Mutating a nanobody against an archaeal DNA-binding protein

The starting design was a 124-residue nanobody (VHH) set against a DNA-binding protein from Archaea, possibly a single domain of it. All structures here were computed, and every effect on binding is a judgment drawn from a predicted interface, not a measurement.

Target sequence: MKIEELKPRDTVDYLKGTIVDKQSPRKVETRNGRTLEVATATLEDETGTIPFTLWGKSIEEVKVGDVVEIKDAFINEFQGEPQLTLGKRGSMKVV

Starting nanobody: QVQLVESGGGLVQAGGSLKVSCAASGRTISGFTLAWFRQAPGKEREFVSGILPSGITRYADSVKGRFTISRDNTKNTVSLQMDSLKPEDTAVYYCAAVTWVRGDMSTAEAYDYWGQGTQVTVSS

In silico complex, binder last:
């Protein structure tokens, strides 16, 4: 599956790409009052790019230049823009 | 939300050079695909050049070898160096940006954010 095939609100079984950007982490507050760290990265393949949102420990697991394999992700919207993110069962592996 | 402002347009003789720049504010451009489009009077807006976050570039055939797109994420700018200018390069040049590129970056509909444009006029 390639980035050009993705549609809003898709579930994404498998995607491979390069982390070409990763913004500094920021803290966000959940509805329960808990604080989580989030960072917006950019995933690029030969067909395109998509924002890739990293949560918590995943932020430190990748750096710019890493090629990653992503399984069981989904696309939602954040602040009016589409983004790729890992689901509960989702995984990311640096290859 | 990002705002884009072009600058550097003007009048130049055929065969000359000009550099147009686009400054972004509100967000860093580091994750954006950026492009230049142009529109001459009575014509549809056309793709000129684009650049991915990784630095991969693409050019319209009409400008290959003459134009060079570049990005500077530190200054939050994208620029277009235009050499060997011709009267047919006369147009308003627009900067465009998007975070999710699905396939062809040469399509204006792919872009979510646009500048107001800067006029480039090439005299014979």
């Amino acid at each position: 599956m390639k980035i050009e095939e993705l549609k809003p609100r898709d579930t994404v079984d498998y995607l491979k790409g390069t982390i070409v950007d990763k913004q500094s982490p920021r803290k966000v507050e959940t509805r329960n009052g808990r604080t989580l760290e989030v960072a917006t990265a950019t995933l690029e393949d030969e067909t395109g790019t998509i924002p890739f949102t990293l949560w918590g420990k995943s932020i430190e697991e990748v750096k710019v230049g890493d090629v990653v394999e992503i399984k069981d992700a989904f696309i939602n919207e954040f602040q009016g823009e589409p983004q790729l993110t890992l689901g509960k069962r989702g995984s990311m592996k640096v290859v | 939300q990002v705002q884009l402002v072009e600058s550097g347009g003007g009048l130049v003789q055929a065969g000359g050079s000009l550099k147009v720049s686009c400054a972004a504010s509100g967000r860093t451009i580091s994750g954006f695909t950026l492009a230049w489009f142009r529109q001459a009077p009575g014509k549809e807006r056309e793709f000129v050049s684009g650049i991915l976050p990784s630095g991969i570039t693409r050019y319209a055939d009409s400008v290959k070898g003459r134009f060079t797109i570049s990005r500077d994420n530190t200054k939050n700018t994208v620029s277009l160096q235009m050499d060997s200018l011709k009267p047919e390069d006369t147009a308003v040049y627009y900067c465009a940006a998007v975070t999710w590129v699905r396939g062809d970056m040469s399509t204006a509909e792919a872009y979510d954010y646009w500048g107001q444009g800067t006029q480039v006029t090439v005299s014979s």

Residues are numbered sequentially along each chain, not by an antibody scheme. The nanobody's CDR3 ran along a target strand, with Thr99 and Val101 hydrogen bonding through the backbone to target Thr49, and Gly103 to target Thr47. Its Trp100 nestled among target Leu6, Lys7, Pro8, Ile50, Ile75 and Pro82, while its Arg102 bonded to the backbone of Leu6.

In CDR1, Arg27 formed a salt bridge with target Glu81, which also accepted a hydrogen bond from Tyr113 of CDR3. Thr28 lay against target Gln23, and Ser30 bonded to target Asp21. In CDR2, Pro53 rested on target Thr42 and Thr49, and Ser54 touched target Val20 and bonded to Glu44. Each mutant was built on the current lead and compared with it. All mutations are in the nanobody.

The CDR1 mutant p.Thr28Asn was expected to bind about as well as the starting design. Asparagine only grazed target Gln23, where threonine had sat snugly, and the backbone bond from nanobody Gly103 to target Thr47 dropped out. Neither loss seemed to cost much here. The starting design remained the current lead.

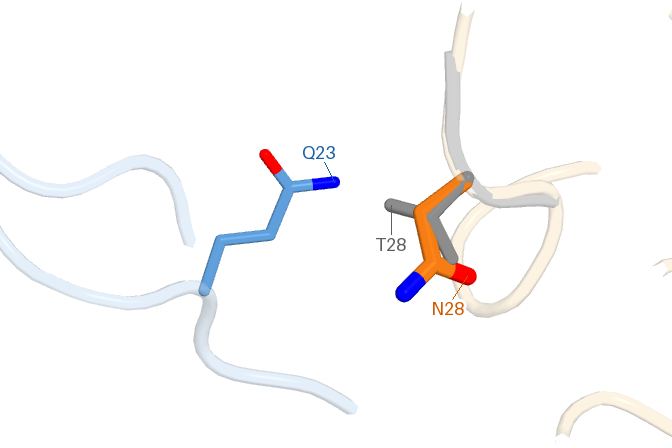
The p.Thr28Asn site beside target Gln23, with the old side chain gray, the new one orange and target residues blue. These views use one predicted model apiece and draw its polar contacts as dashes; the text follows the consensus of the predictions, so the two can differ.

With p.Pro53Tyr + p.Ser54Arg in CDR2, a far weaker binder was expected. The proline had lain on target Thr42 and Thr49 and the serine had bonded to Glu44, but the mutant could not be placed reliably on the target. Two large side chains may have crowded a close-fitting turn, though neither could be blamed alone.

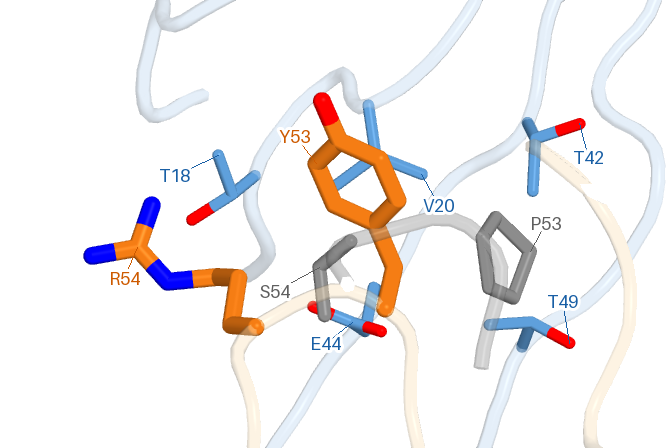
The mutations p.Pro53Tyr + p.Ser54Arg with target Thr18, Val20, Thr42, Glu44 and Thr49.

The pair p.Ser30Lys + p.Gly103His gave what was expected to be a much weaker binder, with no dependable binding mode. Lysine could in principle pair with target Asp21, but is far longer than the serine that bonded there. Histidine added bulk where glycine's backbone had met target Thr47. Either could have spoiled the fit.

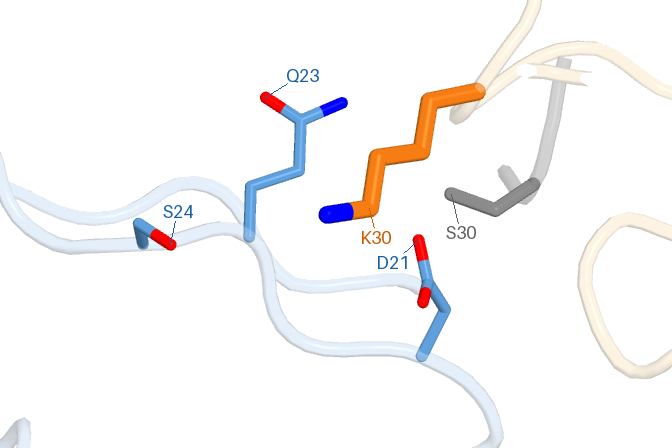
The p.Ser30Lys site with target Asp21, Gln23 and Ser24.

In CDR3, p.Val101Leu was expected to be a far stronger binder. Leucine kept valine's backbone-to-backbone hydrogen bond with target Thr49 and showed no new contact, so the contacts did not explain the gain. Its longer nonpolar side chain may simply have settled better beside the strand. This mutant became the current lead.

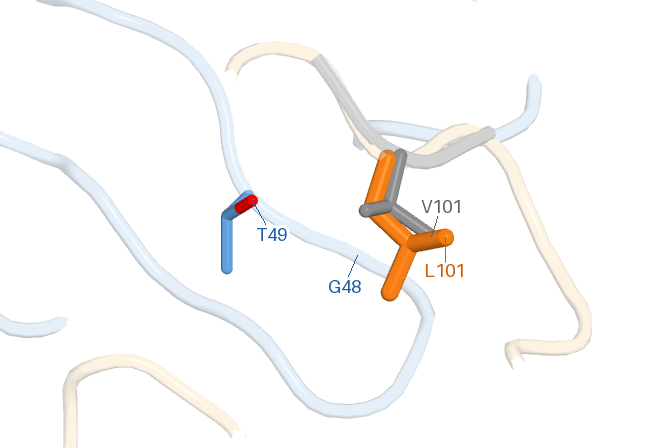
The p.Val101Leu site next to target Gly48 and Thr49.

The mutation p.Gly31Leu, in CDR1, made for a far weaker expected binder. Glycine had just brushed target Asp21 and Thr42, whereas leucine pressed against Gln23 and Thr40. The added contact did not help, perhaps because the loop needed glycine's small size or backbone freedom.

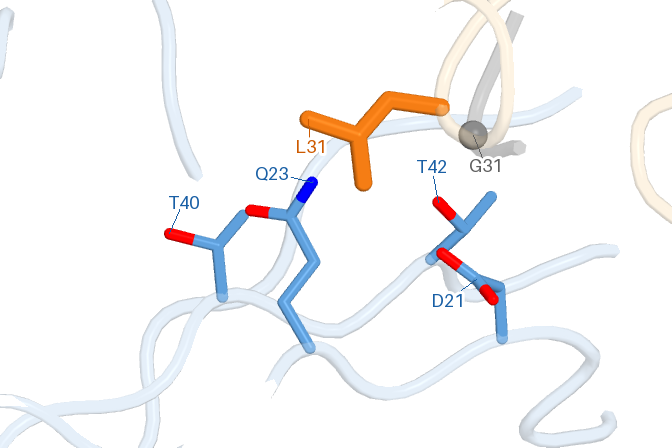
The p.Gly31Leu site among target Asp21, Gln23, Thr40 and Thr42.

A much weaker binder was also expected from p.Thr99Gln. In the current lead, this CDR3 threonine made a backbone hydrogen bond to target Thr49, lay against Pro51 and bonded to Glu81. Glutamine retained only a faint touch on Thr49. Nanobody Trp100 picked up contacts with target Pro51 and Glu81, but the Arg27 salt bridge and the Ser30 bond to target Asp21 disappeared, suggesting that the whole nanobody had shifted.

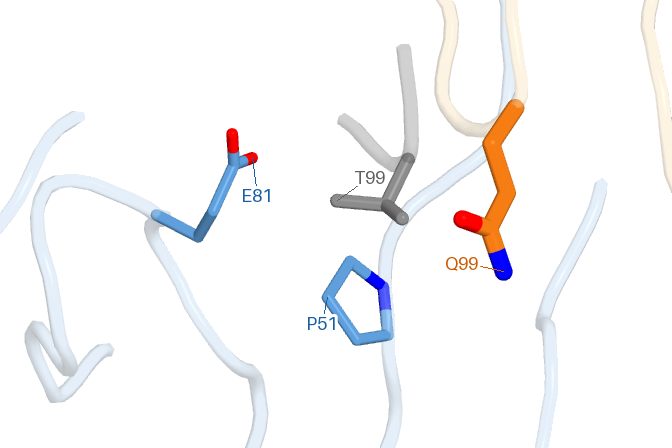
The p.Thr99Gln site with target Pro51 and Glu81.

Further along CDR3, p.Ala110Arg was expected to be a stronger binder. Neither alanine nor arginine touched the target consistently, so no direct contact accounted for this. Added positive charge might suit the site's many acidic residues, or the arginine might steady the loop. The current lead now carried Leu101 and Arg110.

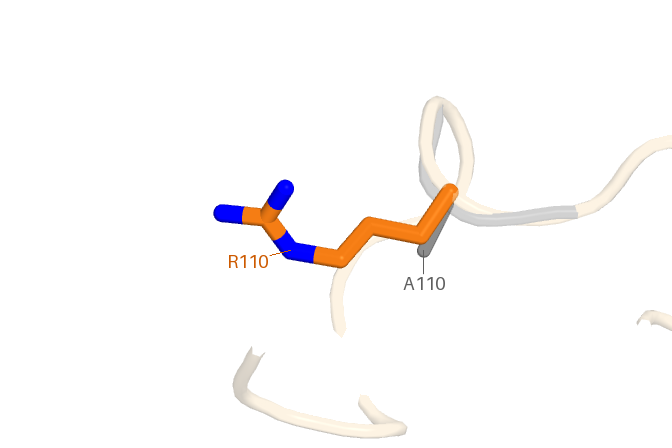
The p.Ala110Arg site, with no target residue near enough to be drawn.

Combining p.Gly31Ser + p.Leu101Gln yielded a weaker expected binder. Serine only skimmed target Asp21, Gln23 and Thr42, and glutamine preserved the backbone bond with target Thr49. However, nanobody Arg27 and Thr28 lost their close packing on target Glu81 and Gln23. The cost could have come from a side chain at position 31, polarity at position 101, or both.

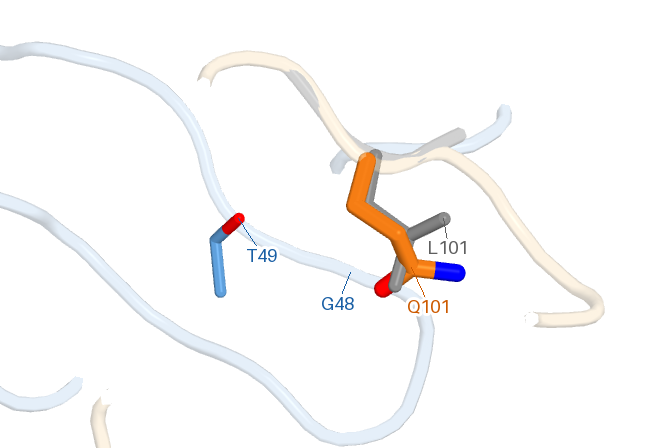
The p.Leu101Gln site beside target Gly48 and Thr49.

The mutant p.Trp100Lys was expected to be a far weaker binder, and its placement on the target was uncertain. The tryptophan ring had filled the largely nonpolar pocket around target Leu6, Pro8, Ile50, Ile75 and Pro82. A slender, charged lysine probably could not replace that broad surface.

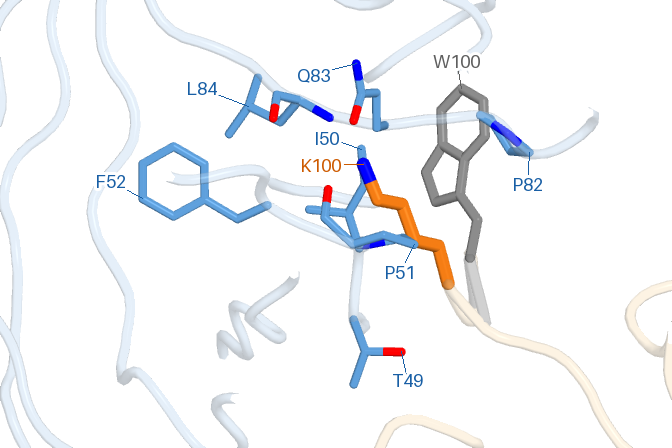
The p.Trp100Lys mutant laid onto the earlier design's pose, with target Thr49, Ile50, Pro51, Phe52, Pro82, Gln83 and Leu84.

For p.Ser30Asn + p.Trp100Ile, the expectation was again a much weaker binder, with no trustworthy pose. Isoleucine is nonpolar but smaller than tryptophan and may have left the pocket underfilled. Since the serine that bonded to target Asp21 was also replaced, the two effects could not be separated.

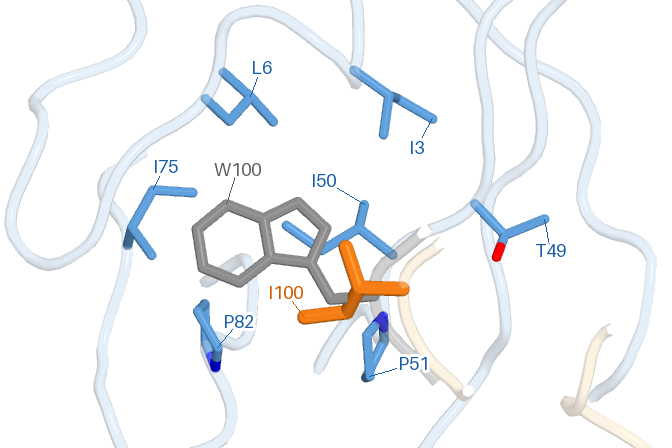
The p.Trp100Ile site with target Ile3, Leu6, Thr49, Ile50, Pro51, Ile75 and Pro82.

The mutation p.Gly31Leu returned, now alongside Arg110, and was once more expected to give a far weaker binder. This time no reliable pose emerged at all. That supported the inference that the loop had little room for bulk near target Asp21 and Thr42.

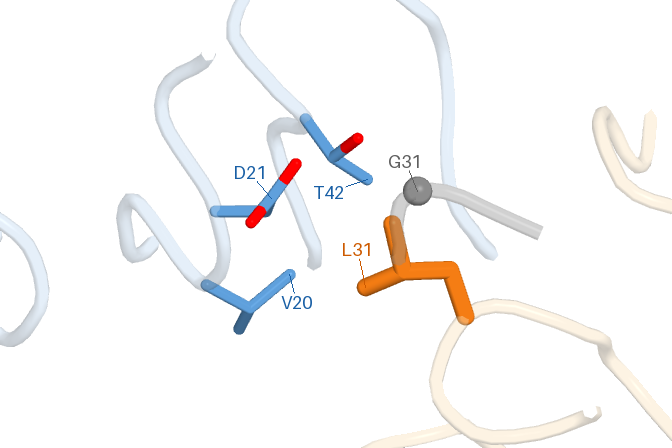
The p.Gly31Leu site with target Val20, Asp21 and Thr42.

The double mutant p.Gly31Met + p.Leu52Phe was expected to be a far weaker binder and could not be docked with confidence. Methionine put another large side chain at position 31, while phenylalanine enlarged a CDR2 residue that had rested against target Glu44. The methionine might have been enough, but the phenylalanine was never tested alone.

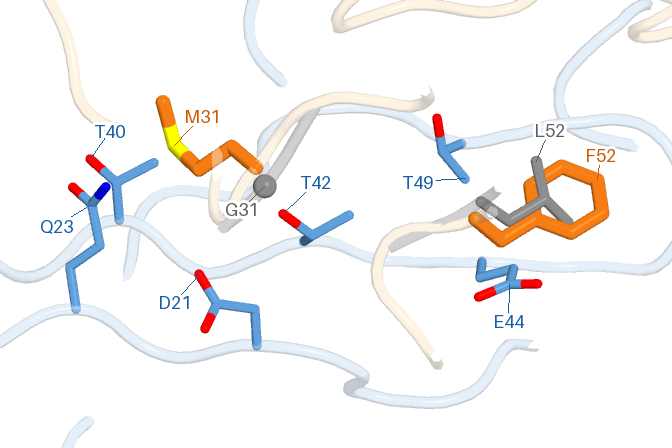
The mutations p.Gly31Met + p.Leu52Phe with target Asp21, Gln23, Thr40, Thr42, Glu44 and Thr49.

From p.Arg102Tyr in CDR3 came a far weaker expected binder. Tyrosine still lay against target Glu4, as arginine had, but lost the hydrogen bond to the backbone of target Leu6. Nanobody Arg27, Pro53 and Ser54 also lost packing contacts. Arginine's reach and positive charge probably suited this spot between a backbone carbonyl and an acidic side chain.

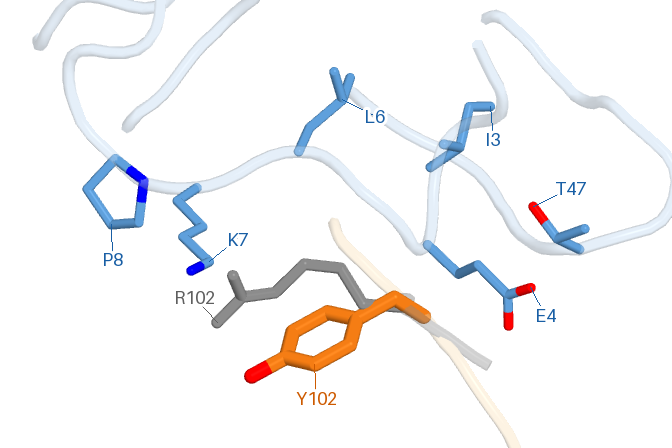
The p.Arg102Tyr site with target Ile3, Glu4, Leu6, Lys7, Pro8 and Thr47.

Back at position 99, p.Thr99Asp was expected to be a much weaker binder. Aspartate gave up threonine's contacts, keeping just a light touch on target Thr49. Nanobody Ser54 and Leu101 gained backbone hydrogen bonds, but Arg27 lost its salt bridge with target Glu81. Repulsion from Glu81 may have contributed, although neutral glutamine had fared similarly, pointing to shape as well.

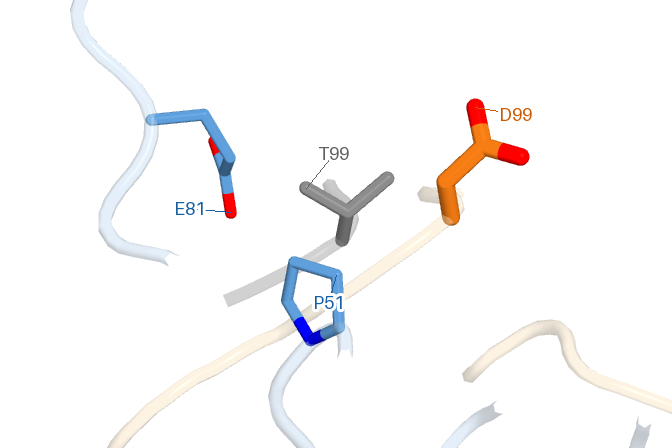
The p.Thr99Asp site near target Pro51 and Glu81.

With p.Thr99Tyr, a weaker binder was expected, though by a smaller margin. Tyrosine kept the backbone bond to target Thr49 and the contact with Pro51, which may explain the milder penalty. It lacked the bond to target Glu81, and nanobody Arg27, Pro53 and Arg102 each lost some packing. Compact, branched threonine appeared to fit best of the residues tried.

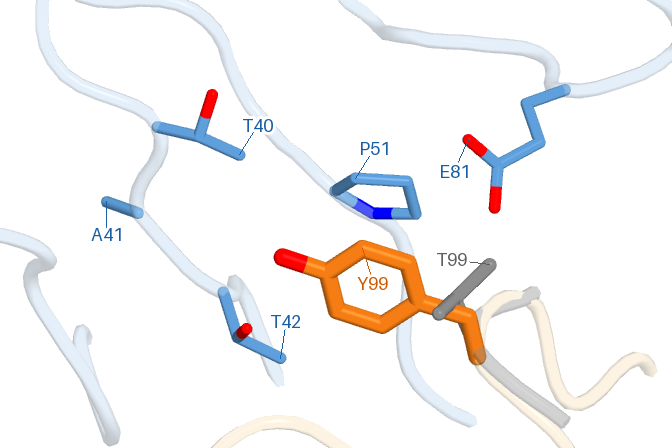
The p.Thr99Tyr site with target Thr40, Ala41, Thr42, Pro51 and Glu81.

The CDR3 mutant p.Gly103Asp was expected to be a weaker binder. Glycine's backbone bond with target Thr47 gave way to a glancing contact. That bond had vanished harmlessly in the Asn28 mutant, so the added side chain, or its negative charge near target Glu4, may have mattered more.

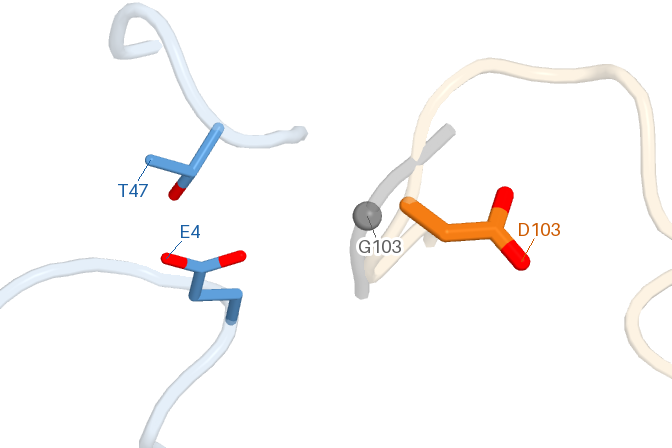
The p.Gly103Asp site with target Glu4 and Thr47.

In CDR2, p.Ile56Lys + p.Arg58Asp was expected to make a stronger binder. Lysine, like isoleucine, only brushed target Glu44, and neither residue at position 58 held a lasting target contact. Attraction between lysine and Glu44 was plausible, but the contacts did not explain the gain or show which mutation supplied it. Both were kept.

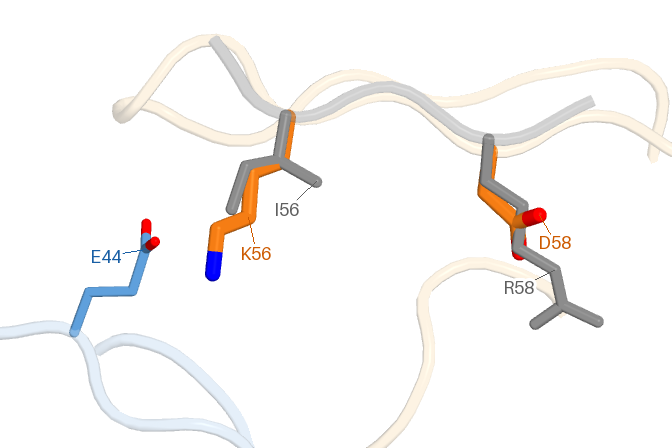
The mutations p.Ile56Lys + p.Arg58Asp with target Glu44.

That mutant was the best design overall. It carried p.Ile56Lys + p.Arg58Asp + p.Val101Leu + p.Ala110Arg and was expected to be a far stronger binder than the starting design. Its confidently predicted interface retained the original contacts and also showed framework Gln1 bonding to the backbone of target Gln79.

Final nanobody: QVQLVESGGGLVQAGGSLKVSCAASGRTISGFTLAWFRQAPGKEREFVSGILPSGKTDYADSVKGRFTISRDNTKNTVSLQMDSLKPEDTAVYYCAAVTWLRGDMSTAERYDYWGQGTQVTVSS

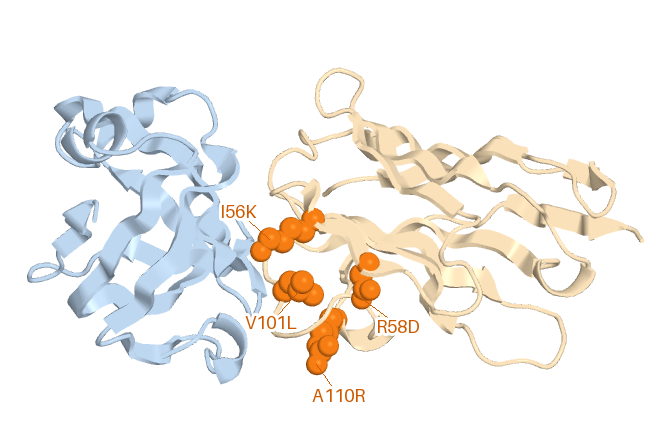
The whole final complex, with the target pale blue, the nanobody pale orange and the side chains that differ from the start as orange spheres.

For this target, the predictions favored a CDR3 whose backbone paired with target Thr49 and Thr47. They favored a compact threonine at nanobody position 99, a broad tryptophan at 100 to fill the nonpolar pocket, leucine at 101, arginine at 102 reaching target Glu4 and the Leu6 backbone, and glycine at 103.

Around that core, the favored designs kept Arg27 and Tyr113 on target Glu81 and small residues at 30, 31, 53 and 54, although of these only position 31 was tested alone. Predicted gains came from one conservative swap in the core and from charge changes at the margins, namely Arg110 and the Lys56 and Asp58 pair. The predictions argued against bulk at position 31, acidic residues at 99 or 103, and giving up Trp100 or Arg102.